# Fitting a minibinder to a hydrophobic patch on a Kp4 domain

A leucine and two phenylalanines lie close together on the surface of the target, a killer toxin Kp4 domain-containing protein from Dikarya. Around them are small residues and accessible backbone, so a binder faces two tasks: covering nonpolar side chains and satisfying the polar groups beside them. All structures and binding effects described here were computed, and none should be taken as an experimental measurement.

Target sequence: MKASLILPTALTLFITTTITTSSALGINCRGSLFCAFGSVGSLSELQQKANNLHDDALFAEGQHIVCHYDDGSNPGLCAFTQNTNGQPINGRRTKELLAGLAAHGCNRCGSNPFQNNDVSQGQLTVNYVAVKG

Starting 83-residue minibinder: DELEKRQAAVAKEIQKGYPDQNDEEAVDAYMKKMAKKYKKDGGLLFYDYVMERYGPFLDEDQFKELRKIMSYFLTEEELDELQ

This is the structural model for those sequences.
């Protein structure tokens, strides 16, 4: 009895493609130059203040929802929304999106989209602010 | 060191009033005021402060913003000499 074993030779074709996308900006840690300055504090300190937000409280687009000022009336970090088409955000969602920025690896500033990883469809932003809001 | 104190004083004042980076009219008005007050020498004190303390940690967008700020104090040729 002969057993003929034919081993199929798989030709693996490696296609090197350069994908150039002009996709929307997703979750990121971008912000002002002054986000680098230690006097503005940290995302972690901002989150500690955000823990006091009532879950059902509503915040308008562009409203400074929560701020941390390390130097009294001097510059700090604030959370606010952008690109919401006038839709408010609540305190629970704010806390979730701030936690998402921290999980992404942001230390101070950044933007977390509401949906579709696309900041143009609504985002929570943490950025430097010059004045107490 | 007196140099470090002067650098820090200029940097603190520029930072304290710096508006939203996306409000281009407010940034322009503010930086023209700062350039009039501090001139080239004050701008270079700010640049040195930022680079000595934060330079290794700046990302590409932050360097771009720093160059934009310095453009109020320096000519284009002088800007090109910074890097």
């Amino acid at each position: 009895m002969k057993a003929s074993l034919i081993l199929p030779t798989a030709l693996t074709l490696f296609i090197t493609t350069t994908i150039t996308t002009s996709s929307a900006l997703g979750i990121n840690c971008r912000g002002s130059l002054f986000c680098a300055f230690g006097s503005v504090g940290s995302l972690s300190e901002l989150q500690q203040k955000a823990n006091n937000l009532h879950d059902d409280a509503l915040f308008a687009e562009g409203q400074h929802i929560v701020c941390h000022y390390d130097d009294g009336s001097n510059p700090g970090l604030c959370a606010f929304t952008q690109n919401t088409n006038g839709q408010p955000i609540n305190g629970r969602r704010t806390k979730e999106l701030l936690a998402g920025l921290a999980a992404h690896g942001c230390n101070r500033c950044g933007s977390n989209p509401f949906q579709n990883n696309d900041v143009s469809q609504g985002q929570l932003t943490v950025n430097y602010v010059a004045v107490k809001g | 060191d007196e140099l470090e104190k002067r650098q820090a004083a200029v940097a603190k004042e520029i930072q304290k009033g710096y508006p939203d980076q996306n409000d281009e009219e407010a940034v322009d008005a503010y930086m023209k005021k700062m350039a009039k007050k501090y001139k080239k020498d004050g701008g270079l004190l700010f640049y040195d402060y930022v680079m000595e303390r934060y330079g290794p940690f700046l990302d590409e967008d932050q360097f771009k913003e720093l160059r934009k700020i310095m453009s109020y104090f320096l000519t284009e040729e002088e800007l090109d000499e910074l890097q």

The starting design surrounded target L33, F34 and F37 with three helices and two loops. Each variant was built on the incumbent, the best design up to that point. Mutated positions always belong to the binder.

## Variant 1

The mutations were K to G at position 12, Y to L at 18 and Y to L at 54. K12 had grazed target D71, Y18 had rested on target F34, and Y54 had covered target A36 and F37. Predicted binding was greatly diminished, and no reliable pose emerged. Removing two rings and putting glycine in a helix could each have contributed.

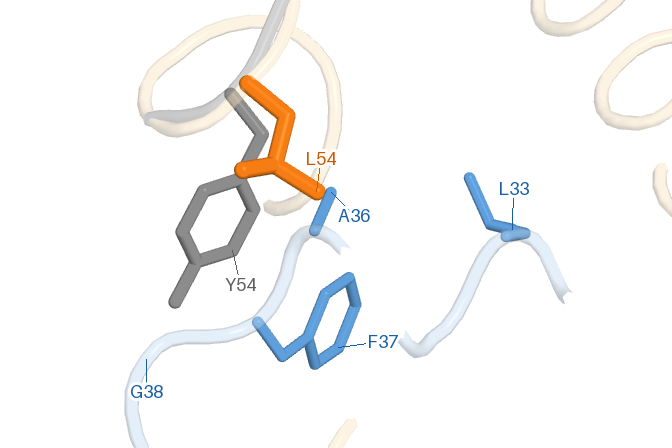
Y to L at 54 on the earlier pose, near target L33, A36, F37 and G38, with the old side chain gray, the new orange and the target blue. Only one of the repeated predictions is pictured each time, with dashes for its possible hydrogen bonds; the text follows the consensus of the predictions, so the two can differ.

## Variant 2

I69, in helix 4 against target F34, was mutated from I to F. The model indicated much weaker binding. The ring reached target L33 and F34, but binder Q21 and Q62 lost their respective packing and hydrogen bond with target S32. The added bulk probably disturbed these neighbors.

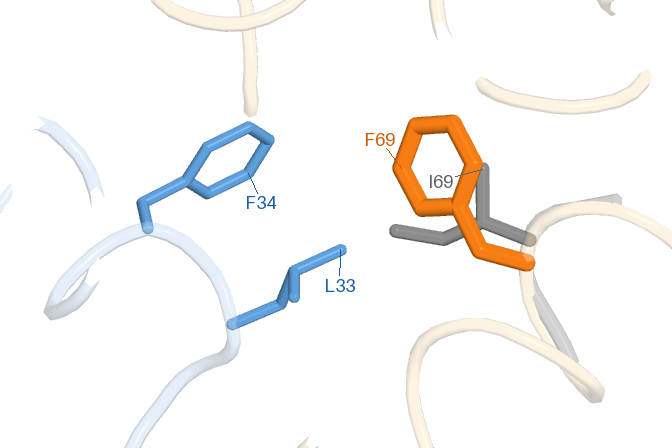
I to F at 69 with target L33 and F34, the old binder overlaid on the new pose.

## Variant 3

This variant combined K to Y at position 16, Y to W at 18 and E to V at 65. K16 had skimmed the target around P75 and Y128, Y18 had touched target F34, and E65 had hydrogen-bonded to the target's L33 backbone. The predicted outcome was a strongly destabilized complex, with no dependable pose. Valine cannot make that bond, though the larger rings may also have mattered.

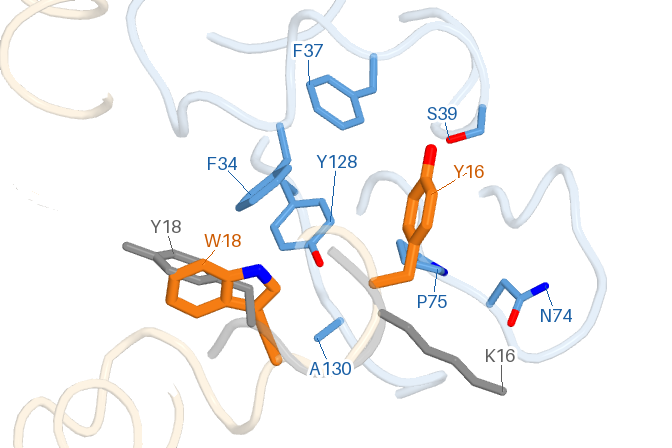
Y to W at 18 and K to Y at 16 on the earlier pose, near target F34, P75 and Y128.

## Variant 4

Here the changes were L to E at position 3, V to I at 27 and E to Q at 65. Only E65 had steadily touched the target, at S32 and L33. The resulting binder was predicted to grip more firmly and became the incumbent. Q65 hydrogen-bonded to the backbones of both target G31 and L33, and binder Y49 gained packing on target F37. An amide can donate as well as accept hydrogen bonds, which plausibly helped, although this mutation was not tested alone.

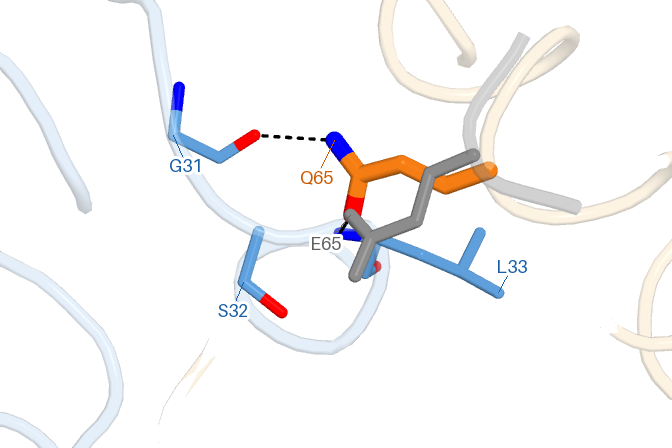
E to Q at 65 beside target G31, S32 and L33.

## Variant 5

The mutations were Y to F at position 18, A to V at 26 and Q to E at 62. Y18 had engaged target F34 and Y128, A26 had no steady contact, and Q62 had hydrogen-bonded to the target's S32 backbone. Together they seemed to hurt predicted binding badly. F18 kept only F34, E62 lost the bond, and binder Q21 left S32. Removing two hydrogen-bond donors may have loosened this edge.

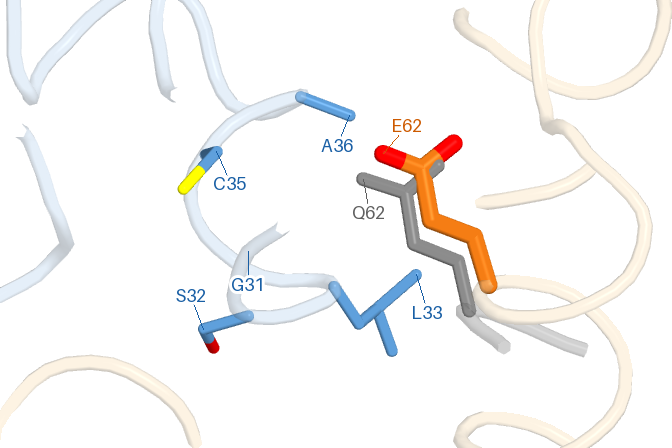
Q to E at 62 beside target S32 and L33.

## Variant 6

Next came Y to W at position 18, Y to P at 54 and Q to H at 62, replacing contacts with target F34 and Y128, A36 and F37, and S32 and L33, respectively. Modelled binding fell sharply, leaving no trustworthy pose. Proline could have disrupted helix 3, but its effect was not separable.

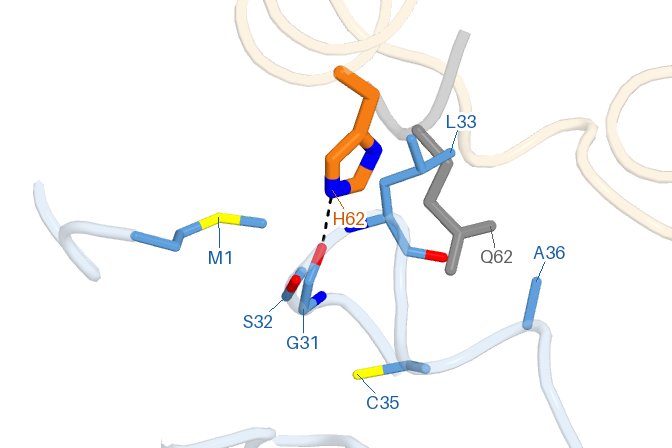
Q to H at 62 near target S32, L33 and A36.

## Variant 7

This variant carried A to M at position 11, L to F at 66 and I to L at 69. A11 had brushed target F37, while L66 and I69 had packed on target L33 and F34, respectively. Binding was expected to weaken considerably. M11 reached F37 and F66 kept L33, but the pose shifted, L69 made only glancing contact, and binder Q65 lost its bond to target G31. The reshaped hydrophobic surface apparently fitted less well.

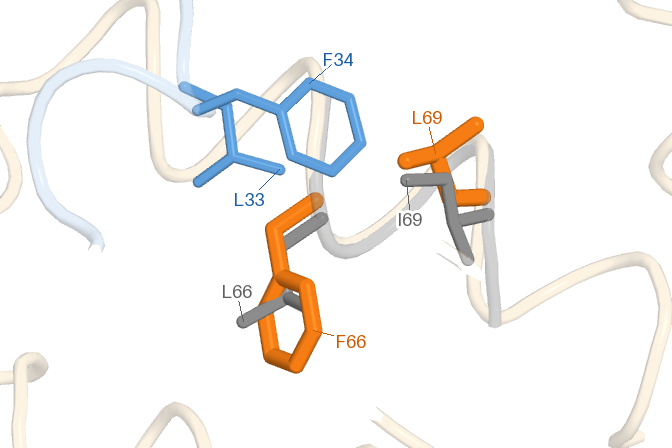
I to L at 69 and L to F at 66 with target L33 and F34, the old binder overlaid on the new pose.

## Variant 8

The changes were I to W at position 14, Q to M at 15 and Q to H at 21. I14 had grazed target F34, Q15 had lain against target F34 and F37, and Q21 had touched target S32. The computed effect was a more stable complex, and all three were carried forward. M15 added packing on target Y128, while H21 reached target G31 and hydrogen-bonded to target N127. W14 remained marginal, and binder I69 left F34. Flexible, nonpolar methionine likely suited its aromatic surroundings, though the credit cannot be divided.

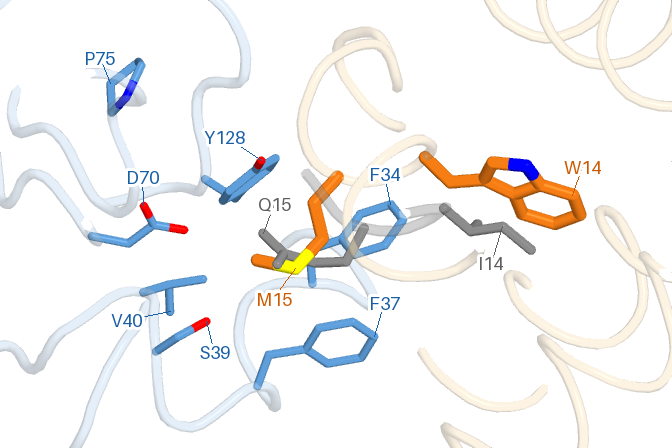
Q to M at 15 and I to W at 14 near target F34, F37 and Y128.

## Variant 9

Here the mutations were K to F at position 16, Y to K at 18 and I to A at 69. Y18 had packed on target F34, while K16 and I69 had only brushed the target. The predicted grip was far looser, with no credible pose. Putting a charge beside F34 was one possible cause.

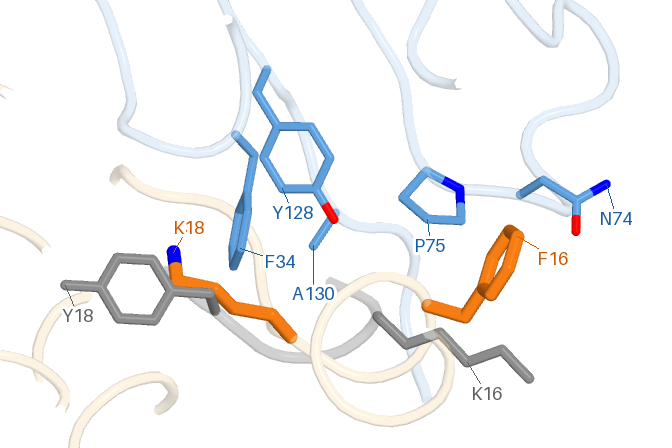
K to F at 16 and Y to K at 18 near target F34, Y128 and A130.

## Variant 10

This variant combined M to W at position 15, V to E at 50 and Y to D at 54. All three original residues had packed on target F37. The combination appeared very damaging to predicted binding, and no pose was convincing. Two carboxylates near a phenyl ring would probably be costly to bury.

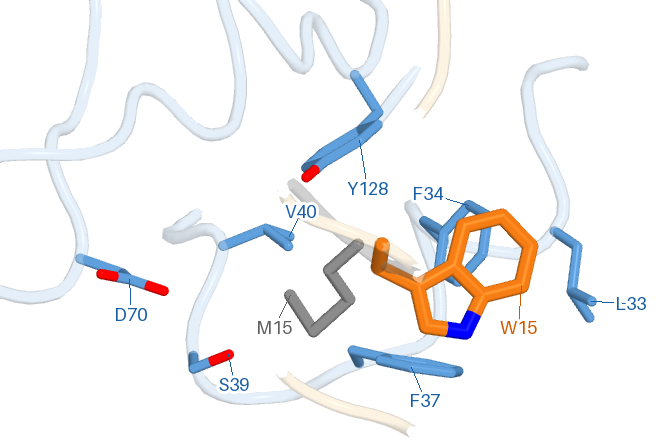
M to W at 15 on the earlier pose, near target F34, F37 and Y128.

## Variant 11

The sole mutation was H to R at position 21, where histidine had packed on target G31 and S32 and hydrogen-bonded to target N127. Predicted binding was much diminished. Arginine made a bond to the G31 backbone but lost the packing and N127, suggesting that the compact ring fitted better.

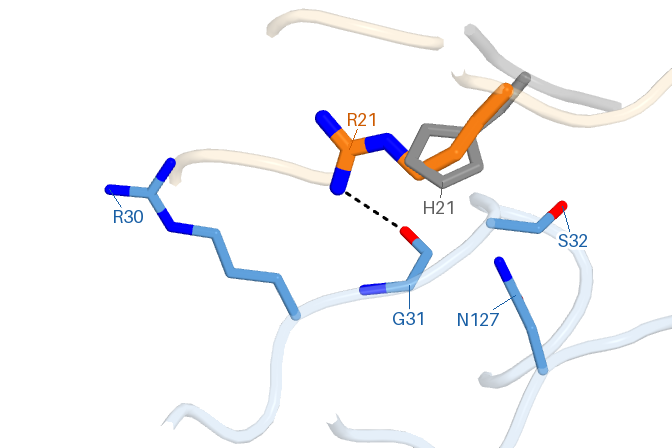
H to R at 21 near target G31, S32 and N127.

## Variant 12

Y to L at position 54 was now tried alone. The tyrosine had covered target A36 and F37 and hydrogen-bonded to the target's G38 backbone. Binding was expected to weaken. Leucine kept the packing but could not make the bond, a loss that binder Y18's renewed contacts with target Y128 apparently did not offset.

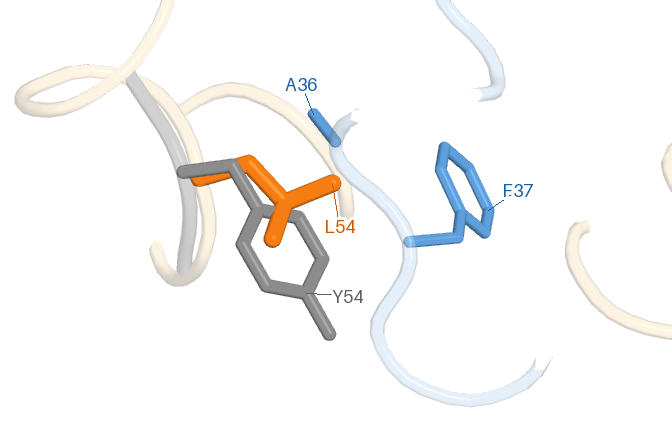
Y to L at 54 with target A36 and F37, the old binder overlaid on the new pose.

## Variant 13

The same tyrosine, against target A36, F37 and G38, was mutated from Y to D at position 54. The complex was predicted to be greatly destabilized. Aspartate retained the packing and a bond to G38, so the contacts do not explain the loss. Since leucine cost less, a charge on this nonpolar surface was the likely problem.

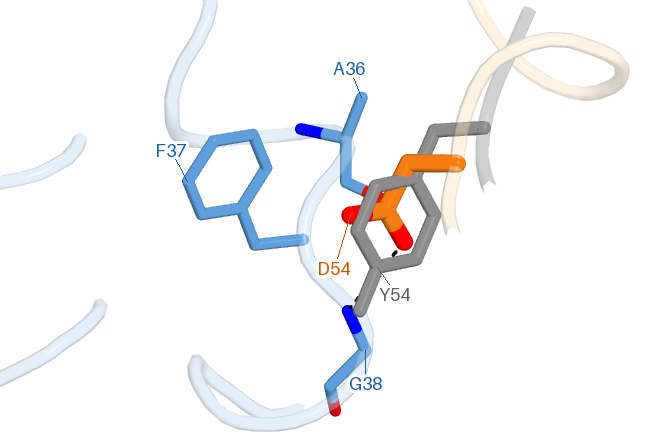
Y to D at 54 beside target A36, F37 and G38.

## Variant 14

At the end of helix 1, where glycine had only grazed target A130, the mutation was G to R at position 17. This binder gripped more firmly in the model and became the incumbent. R17 hydrogen-bonded to the target's K132 backbone, and binder K16 gained a backbone-to-backbone bond with target V131. The mutation seemingly extended the interface onto the target's C-terminal tail.

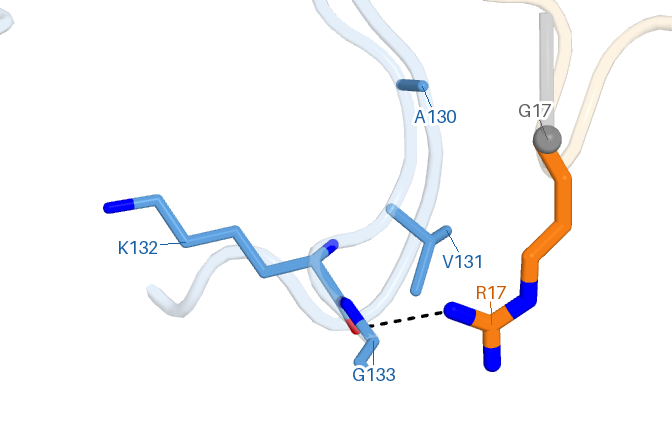
G to R at 17 beside target A130, V131, K132 and G133.

## Variant 15

The mutations were M to L at position 15, Y to W at 54 and Q to F at 65. M15 had sat among the target's aromatics, while Y54 and Q65 had hydrogen-bonded to its backbone. They seemed to harm modelled binding severely. The binder docked differently, with W54 bonding to target D70 and F65 packing on target L33, A36 and F37. The new contacts apparently could not replace the original backbone bonds.

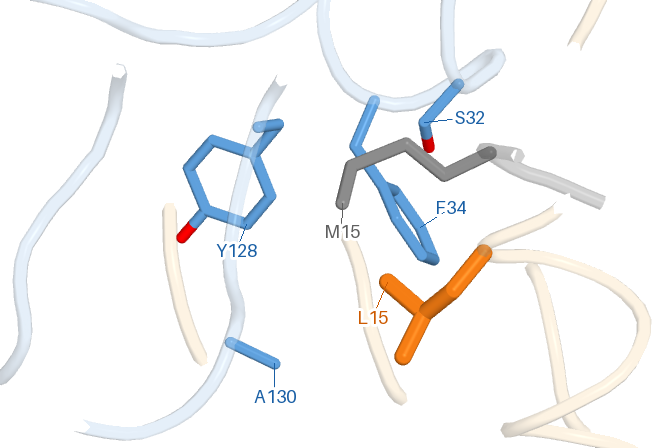
M to L at 15 near target F34, Y128 and A130, the old binder overlaid on the new pose.

## Variant 16

F46, in helix 3 against target L33 and F34, was mutated from F to Y. Predicted binding dropped steeply, and no reliable pose remained. The added hydroxyl probably lacked room or a polar partner in this hydrophobic spot.

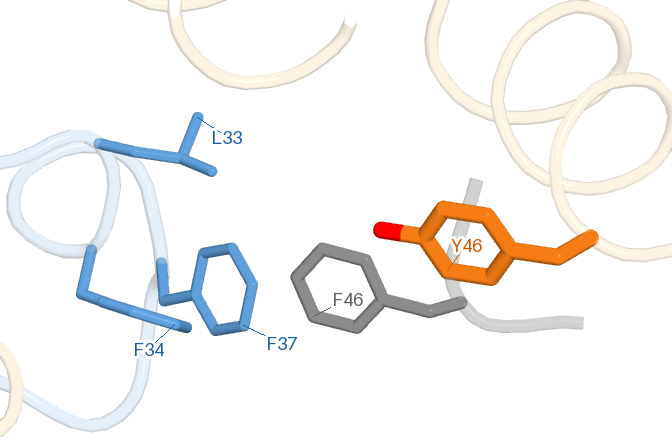
F to Y at 46 on the earlier pose, near target L33, F34 and F37.

## Variant 17

This variant carried M to W at position 15, Q to F at 62 and I to Y at 69. M15 had touched target F34, F37, P75 and Y128, Q62 had bonded to target S32, and I69 had grazed target L33. Much weaker binding was predicted. In a different pose, W15 touched L33 and the other two had no steady contact. Three large rings may have overfilled the original interface.

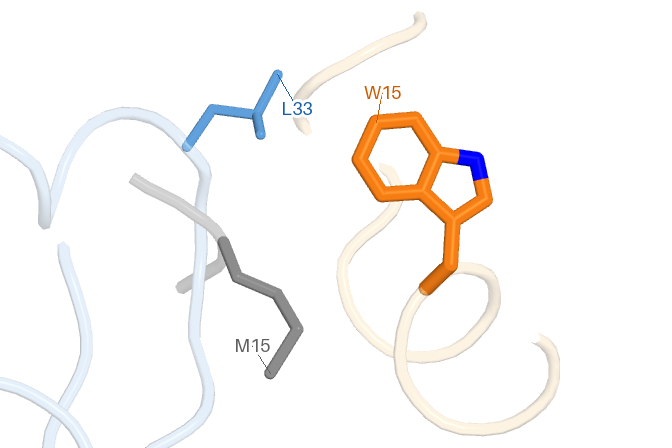
M to W at 15 with target L33, the old binder overlaid on the new pose.

## Variant 18

The changes were A to K at position 11, F to A at 46 and Y to A at 54. A11 had brushed target F37, and the two rings had covered target L33, F34, A36 and F37. The computed complex was far less stable, with no dependable pose. Truncating both rings presumably removed much of the binding surface.

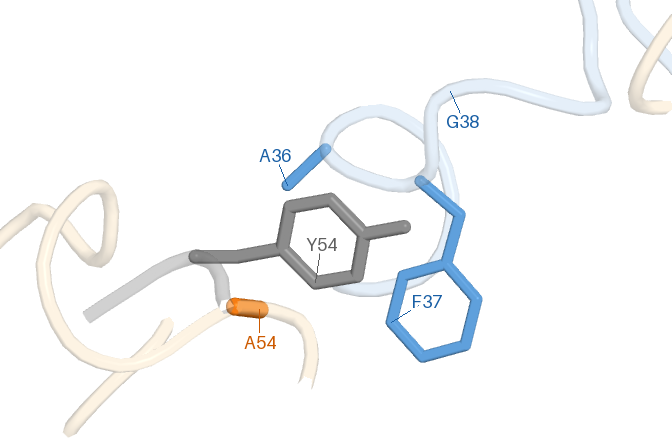
Y to A at 54 on the earlier pose, near target A36, F37 and G38.

## Variant 19

L58, a loop residue against target L33, was mutated from L to F. The predicted grip was much looser. F58 added target A36, and binder I69 packed on L33, but binder F46, Y49 and Y54 lost their respective contacts with target L33, F37 and G38. The larger ring probably nudged helix 3 out of place.

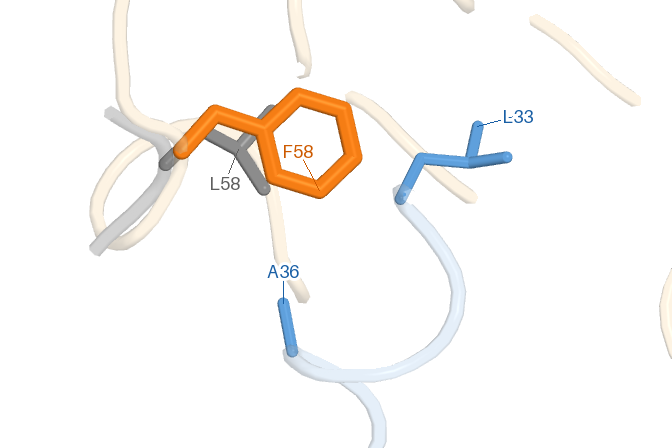
L to F at 58 beside target L33 and A36.

## What the target wants

The best design was variant 14, which also carried the mutations of variants 4 and 8. It was predicted to bind far better than the start, with a confidently modelled interface.

Final sequence: DEEEKRQAAVAKEWMKRYPDHNDEEAIDAYMKKMAKKYKKDGGLLFYDYVMERYGPFLDEDQFKQLRKIMSYFLTEEELDELQ

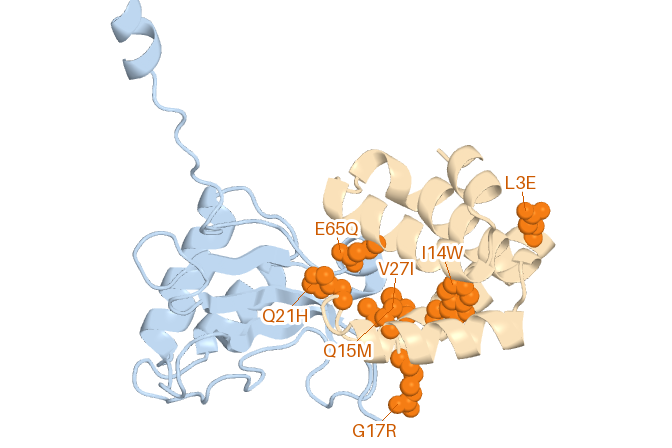
The final complex, with the target pale blue, the binder pale orange and side chains that differ from the start as orange spheres.

The predictions favor a closely fitted nonpolar cover for target L33, F34 and F37. On the binder, that means flexible methionine at 15, phenylalanine at 46, tyrosines at 18, 49 and 54, and aliphatic residues at 50, 58 and 66. Position 18 was only ever changed in combination, so its preference is less certain.

Around that core, the predictions favor hydrogen bonds, mostly to the target's backbone: binder Q62 to S32, Q65 to G31 and L33, Y54 to G38, and K16 and R17 to V131 and K132. A compact histidine at 21 adds a bond to target N127.

They disfavor a negative charge at 54, a hydroxyl at 46, arginine at 21 and phenylalanine at 58 or 69. In these models, extra hydrophobic contact did not pay when it came at the expense of the surrounding hydrogen bonds.